The target is an I66 family serine proteinase inhibitor from Streptomyces.

Target sequence: MSTKQLHIDGKPVAAEKGTLVVGGSAEGARWQIERQPQHGQNAYTITRDGSNEGWVAPDGAGRPITVRPLITTKSLPPHHPNNQLWQISPLDQGGHSITSLANELSAGVGGPDSSGSQPIVLGNGGTSSVVITNA

Starting minibinder sequence: DSELLDDEDDEELFNELLQWYLLLRNGPDFEVEILNDNGDVSEDDRERARQFRRDFRRDRRRYYRQMERELERFERKRRQ

All structures and effects on binding described here are computed predictions, not measurements.

With Asn36Gly applied, binding to the target is predicted to be enhanced. Asn36 sits in a binder loop and has no lasting contact with the target, while the glycine just grazes the target's Asn52. Farther off, the binder's Arg48 comes to rest against the target's Arg68, but the binder's Asp37 gives up hydrogen bonds to the target's Ser51 and the backbone of Asn52. These contacts do not readily explain the gain. Glycine allows backbone angles that other residues find costly, so it may let the loop settle more comfortably. This mutant becomes the current lead.

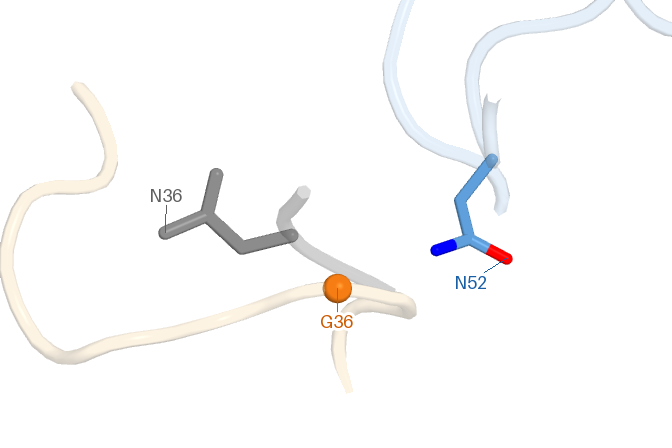
Asn36Gly beside the target's Asn52, with the old side chain in gray, the new residue in orange and target residues in blue. The close-ups each come from a single predicted structure, whose polar contacts are dashed; the description keeps to bonds found in a majority of the models.

If Leu35Phe is made, binding is likely to be much poorer. Leu35, in the same binder loop, lies against the target's Asn52 and Leu70 and forms a backbone hydrogen bond with Leu70. Phenylalanine keeps all of this and also reaches the target's Thr72, so lost contacts at this position are not the cause. A rigid, flat ring may simply fit less well than a branched aliphatic side chain. Leucine stays.

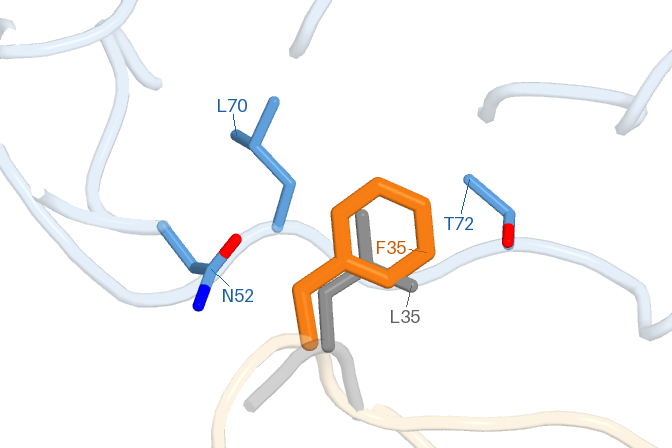
Leu35Phe with the target's Asn52, Leu70 and Thr72.

For Gln66Ile, predicted affinity is diminished relative to the current lead. Gln66, on the binder's second helix, makes no regular contact with the target, whereas isoleucine leans on the target's loop residue His39. A hydrophobic side chain against a histidine ring looks reasonable, and the contacts offer no explanation for the decline. An extra contact does not guarantee a better design, and the swap is set aside.

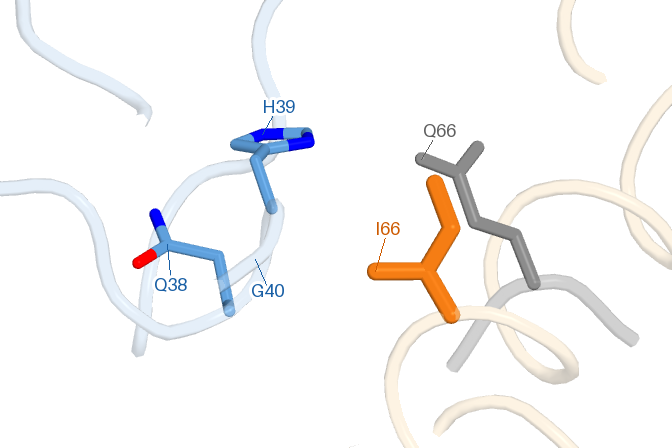
Gln66Ile with the target's Gln38, His39 and Gly40.

Together, Leu17Arg and Glu70Asp appear in the model to impair binding. Leu17, on the binder's first helix, covers the target's Pro37 and Gln38. Arginine leaves both and touches Gly40 instead, while the binder's Glu16 picks up Pro37. On the second helix, Glu70 rests on the target's Gly40, which the shorter aspartate no longer reaches. Replacing a hydrophobic partner for proline with a charged one could be costly, but the effects of the two swaps cannot be separated. Neither is kept.

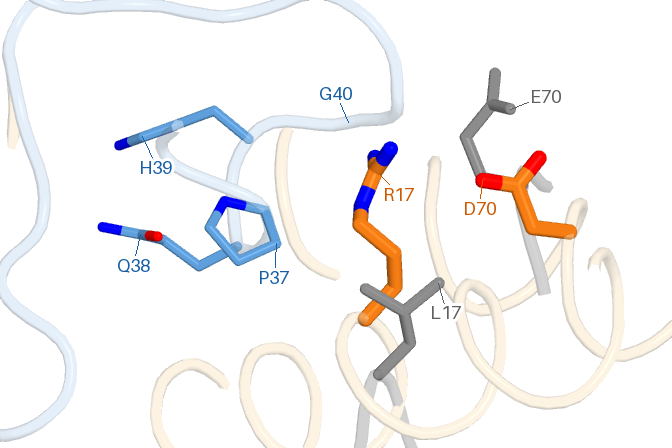
Leu17Arg and Glu70Asp near the target's Pro37, Gln38, His39 and Gly40, with the old binder overlaid on the new pose.

The next mutant carries Arg48Trp, and the computed verdict is an impaired binder. Arg48 projects from the binder's second helix, lies along the target's Arg68 and Ile71, and hydrogen bonds to Gln84 and the backbone of Pro69. Tryptophan retains Ile71 and adds the target's Asn83, but both hydrogen bonds disappear. Removing a positive charge from beside the target's Arg68 might seem attractive, yet the binder's Asp45 already offers that residue a salt bridge. Arginine's long reach and hydrogen bond donors probably outweigh any repulsion, and it remains in the current lead.

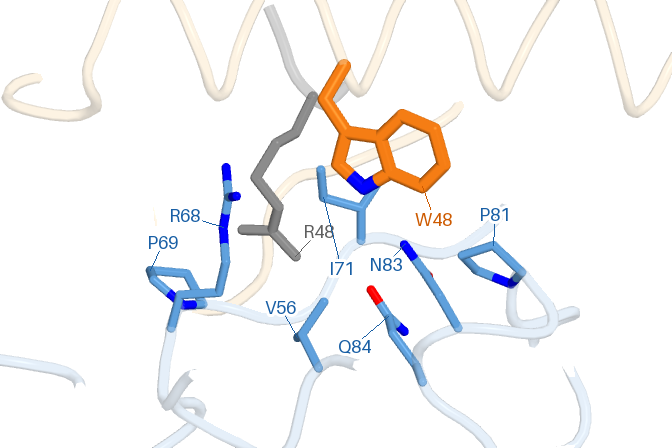
Arg48Trp among the target's Val56, Arg68, Pro69, Ile71, Pro81, Asn83 and Gln84.

With Glu31Asp and Gln66Ile in place, the target is predicted to be engaged better than by the current lead. Binder residue 31 lies in the loop just before the binder's strand and forms a backbone hydrogen bond with the target's Lys74. Aspartate preserves that bond and the negative charge, but drops glutamate's additional contact with the lysine. Ile66 again meets the target's His39, now joined by the binder's Tyr63. The binder's Trp20 also gains the target's Pro37, while Phe30 lets go of the target's Thr73.

Since Gln66Ile alone fared worse on the same background, the benefit seems to require Asp31, either by itself or in combination with Ile66. The shorter side chain might steady the loop, although Glu31Asp is not tested alone. Both swaps join Gly36 in the current lead.

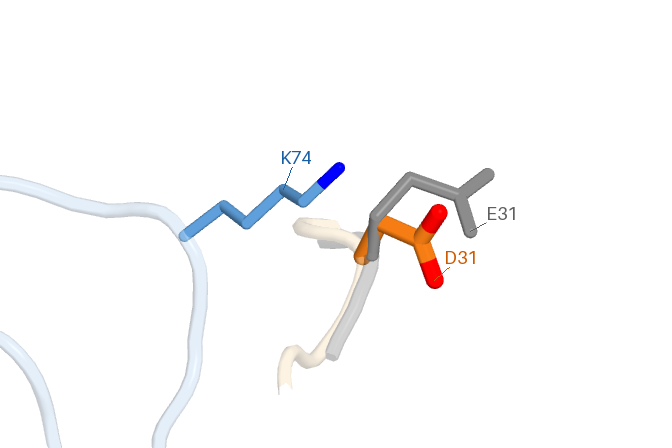
Glu31Asp beside the target's Lys74.

With Phe52Gln applied, binding is expected to be sharply reduced. Phe52, on the binder's second helix, nestles between the target's strand residues Ile71, Thr72 and Thr73 and its loop residues His79, His80 and Pro81. Glutamine holds on to only Ile71 and Pro81. The binder's Phe30 regains the target's Thr73, but that does not compensate. The broad aromatic ring apparently fills a space that a slimmer, polar side chain cannot, so Phe52 is retained.

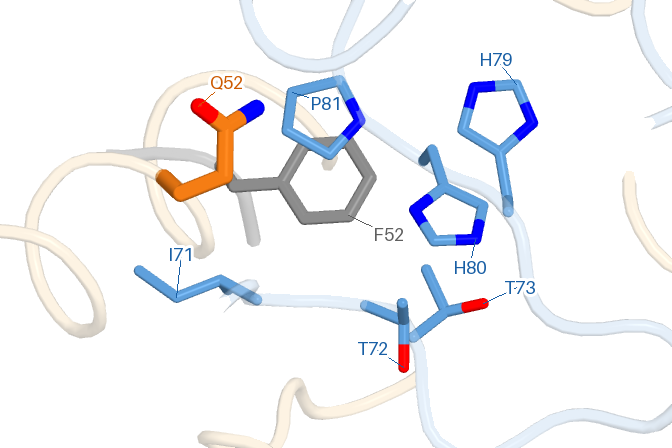
Phe52Gln with the target's Ile71, Thr72, Thr73, His79, His80 and Pro81.

If Arg48Trp is made in the current lead, which now includes Asp31 and Ile66, binding is likely to be far poorer. This time tryptophan touches the target's Arg68, Ile71, Pro81 and Asn83, and the binder's Leu4 and Leu5 find contacts elsewhere on the target. Once again, however, the hydrogen bonds to the target's Pro69 backbone and Gln84 are missing. The repeated loss suggests that a larger hydrophobic surface is no substitute for those polar links, and the swap is dropped.

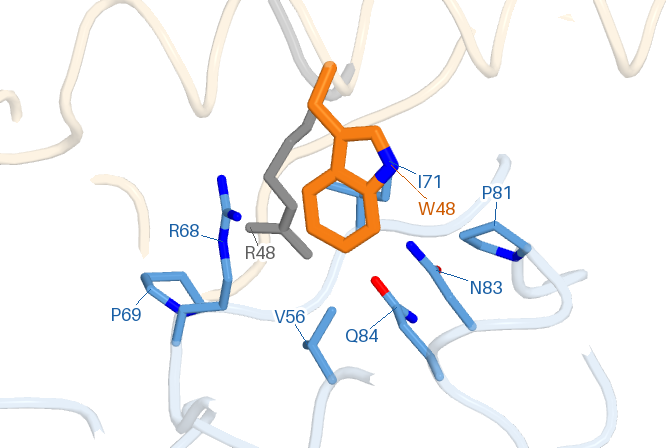
Arg48Trp with the target's Val56, Arg68, Pro69, Ile71, Pro81, Asn83 and Gln84.

For Ser2Leu combined with Leu24Phe, modelled affinity falls below that of the current lead. Ser2, in the binder's N-terminal tail, has no settled partner on the target, and leucine only brushes the target's Ile132. On the binder's first helix, phenylalanine turns Leu24's glancing contact with the target's His79 into a fuller one. The binder's Glu70 also gains a hydrogen bond to the backbone of the target's Gln41. These added contacts leave the decline unexplained, and this mutant alone cannot show which swap is responsible. Both are discarded.

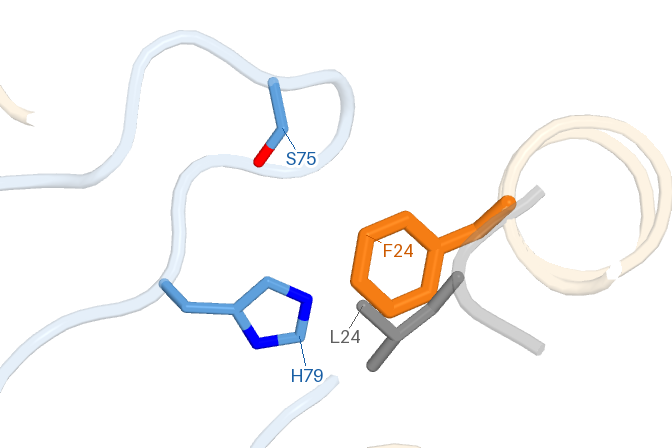
Leu24Phe near the target's Ser75 and His79.

Ser2Leu paired with Arg73Gln appears to have little effect on predicted binding. Here the binder's Leu2 settles against the target's Ile88, His96 and Ile132, away from the main site. On the second helix, Arg73 rests against the target's Gln41, which glutamine only skims, and the binder's Glu70 again bonds to that residue's backbone. The tail finds a plausible hydrophobic patch without any net reward, perhaps because pinning down a flexible end has its own cost. The current lead is unchanged.

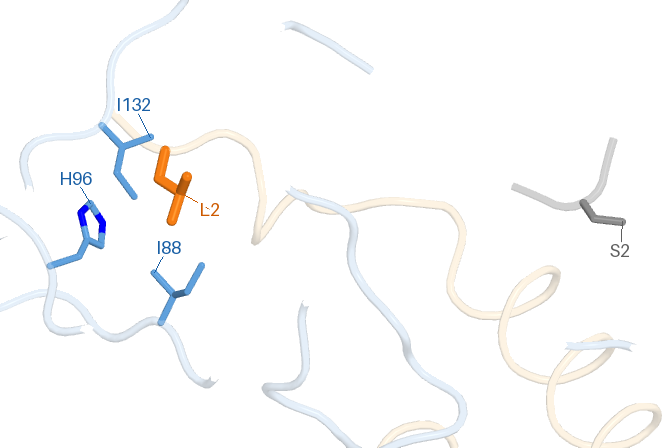
Ser2Leu with the target's Ile88, His96 and Ile132, with the old binder superimposed on the new pose.

Next comes Arg73Gln by itself, and the computed verdict is a roughly equivalent binder. Contact with the target's Gln41 fades as before, while the binder's Asp44 forms a salt bridge with the target's Arg68. Position 73 thus seems not to need its positive charge. The result also implies that Ser2Leu added little to the previous mutant, which makes Leu24Phe the likelier cause of the decline before that. With no advantage to the swap, Arg73 stays.

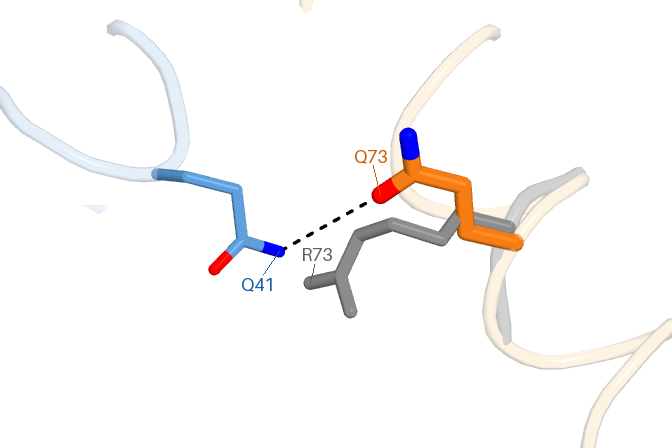
Arg73Gln beside the target's Gln41.

With Leu35Phe and Arg48Trp in place, the target is predicted to be engaged far worse than by the current lead. The binder shifts on the target. Its Phe35 leaves the target's Asn52 and Leu70 for Thr72 and Lys74, losing the backbone hydrogen bond to Leu70. Trp48 lies against the target's Ile71, Thr73, His80 and Pro81, without arginine's hydrogen bonds.

The backbone bonds from the binder's Asp31 and Glu33 to the target's Lys74 and Thr72 also break, so the pairing along the target's strand comes apart. Fresh contacts between the binder's first helix and the target's Leu76, Pro77 and Pro78 do not make up for it. Each swap was unfavorable alone, and the pair is not kept.

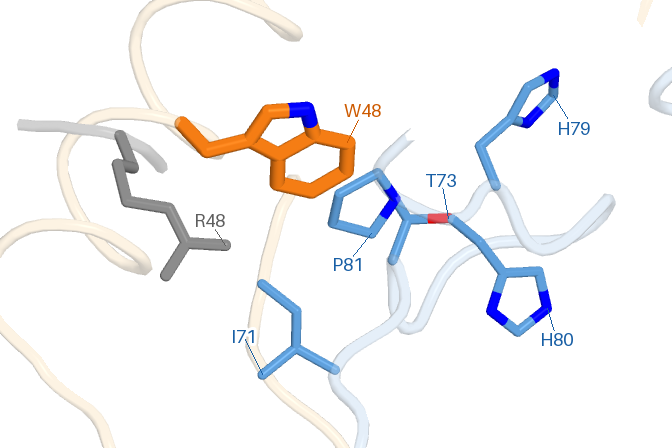
Arg48Trp with the target's Ile71, Thr73, His79, His80 and Pro81, with the old binder overlaid on the new pose.

With Arg73Gln and Phe74Met applied, binding is predicted to be reduced. Gln73 loses touch with the target's Gln41, and neither phenylalanine nor methionine at binder position 74 contacts the target consistently. Elsewhere, the binder's Tyr63 and Ile66 leave the target's His39, and its Trp20 leaves Pro37, though Leu17 gains the target's Gln38. Because Arg73Gln alone was neutral, suspicion falls on Phe74Met or the combination. Phe74 may help hold the binder's helices in position against this target loop. Neither swap is carried forward.

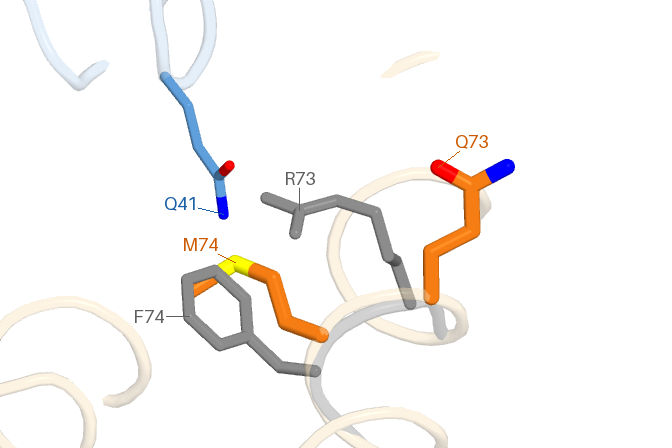
Arg73Gln and Phe74Met with the target's Gln41, with the old binder superimposed on the new pose.

If Glu70Thr is made, binding is likely to be comparable. The binder's Glu70 lies against the target's Gly40, and the shorter, uncharged threonine makes only a faint contact there. Neither glutamate's length nor its charge seems essential. In hindsight, this points toward Leu17Arg in the earlier pairing with Glu70Asp, although aspartate need not behave like threonine. The current lead keeps Glu70.

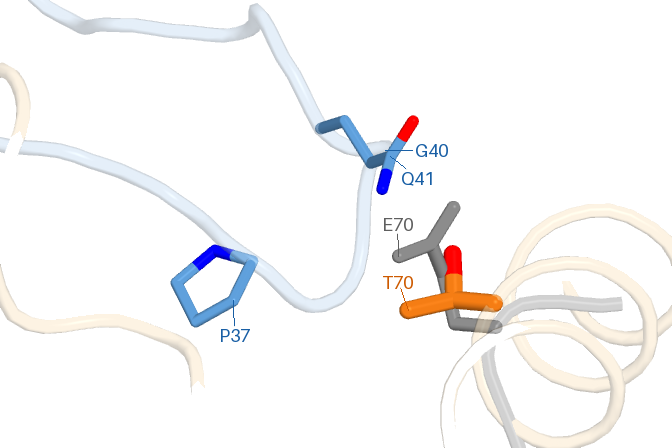
Glu70Thr near the target's Pro37, Gly40 and Gln41.

For Asp44Glu together with Phe52Val, predicted affinity is greatly diminished. Binder position 44, on the second helix, only grazes the target's Arg68 with either acidic side chain. Val52 keeps the target's Ile71 and Pro81 but loses Thr72, Thr73, His79 and His80, just as glutamine did. The binder's Trp20, Tyr63 and Met67 also lose contacts with the target's Pro37, His39 and Gln38, respectively. Although the swaps are not isolated, the parallel with Phe52Gln suggests that position 52 needs size as well as hydrophobicity. Both are left behind.

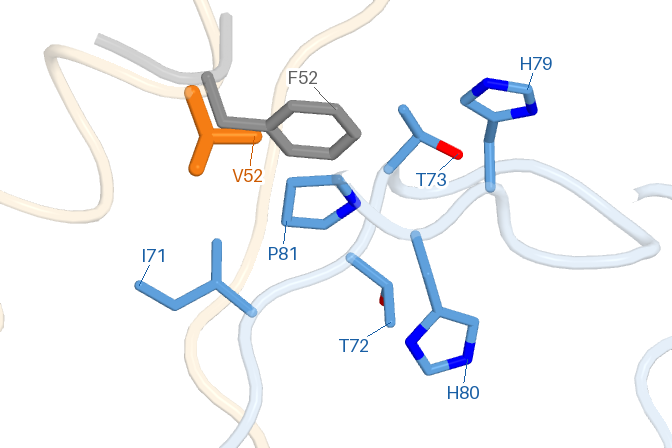
Phe52Val with the target's Ile71, Thr72, Thr73, His79, His80 and Pro81.

Leu35Phe, made alone in the current lead, appears in the model to impair binding severely. In this background, the binder's Leu35 touches the target's Asn52, Leu70 and Thr72. Phenylalanine keeps the backbone hydrogen bond to Leu70 and adds one from its own backbone to Asn52, but it no longer rests against Leu70. That loss cannot be the whole reason, since the earlier Leu35Phe mutant kept this contact and also did badly. A poor match between the ring's shape and this site would fit every Phe35 mutant, and leucine remains.

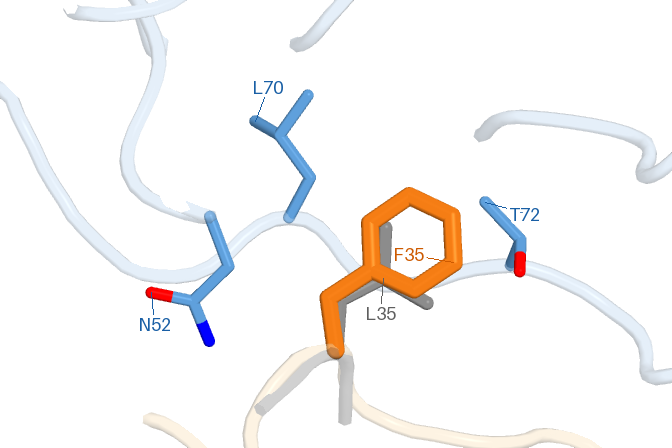
Leu35Phe beside the target's Asn52, Leu70 and Thr72.

The best design overall carries Glu31Asp, Asn36Gly and Gln66Ile. It is predicted to bind far better than the starting minibinder, and its interface is modelled with confidence.

Final sequence: DSELLDDEDDEELFNELLQWYLLLRNGPDFDVEILGDNGDVSEDDRERARQFRRDFRRDRRRYYRIMERELERFERKRRQ

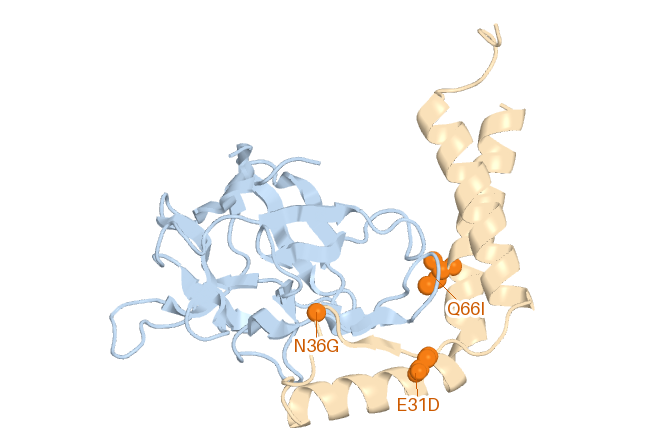
The whole final complex, with the target in pale blue, the binder in pale orange and the side chains that differ from the start as orange spheres.

The predictions favor a binder that pairs its backbone with the target's Leu70, Thr72 and Lys74 through binder positions 35, 33 and 31. Around that pairing, they favor a large aromatic ring at 52 between the target's strand and its His79 to Pro81 loop, and an aliphatic leucine at 35. At 48 they favor arginine, which can hydrogen bond to the target's Pro69 backbone and Gln84, with the binder's Asp45 nearby to pair with the target's Arg68. Glycine is preferred at 36, and Ile66 against the target's His39 is favored only in company with Asp31.

The binder's Leu13, Trp20, Tyr63 and Met67 provide largely hydrophobic cover for the target's loop from Pro37 to His39. Leu17, Leu24 and Phe74 also look worth keeping, though that evidence comes from paired swaps. Binder positions 70 and 73 tolerate smaller polar residues, and leucine at 2 brings no evident benefit. The predictions argue most strongly against shrinking Phe52, or placing bulky rings at 35 or 48, even when those rings touch more of the target.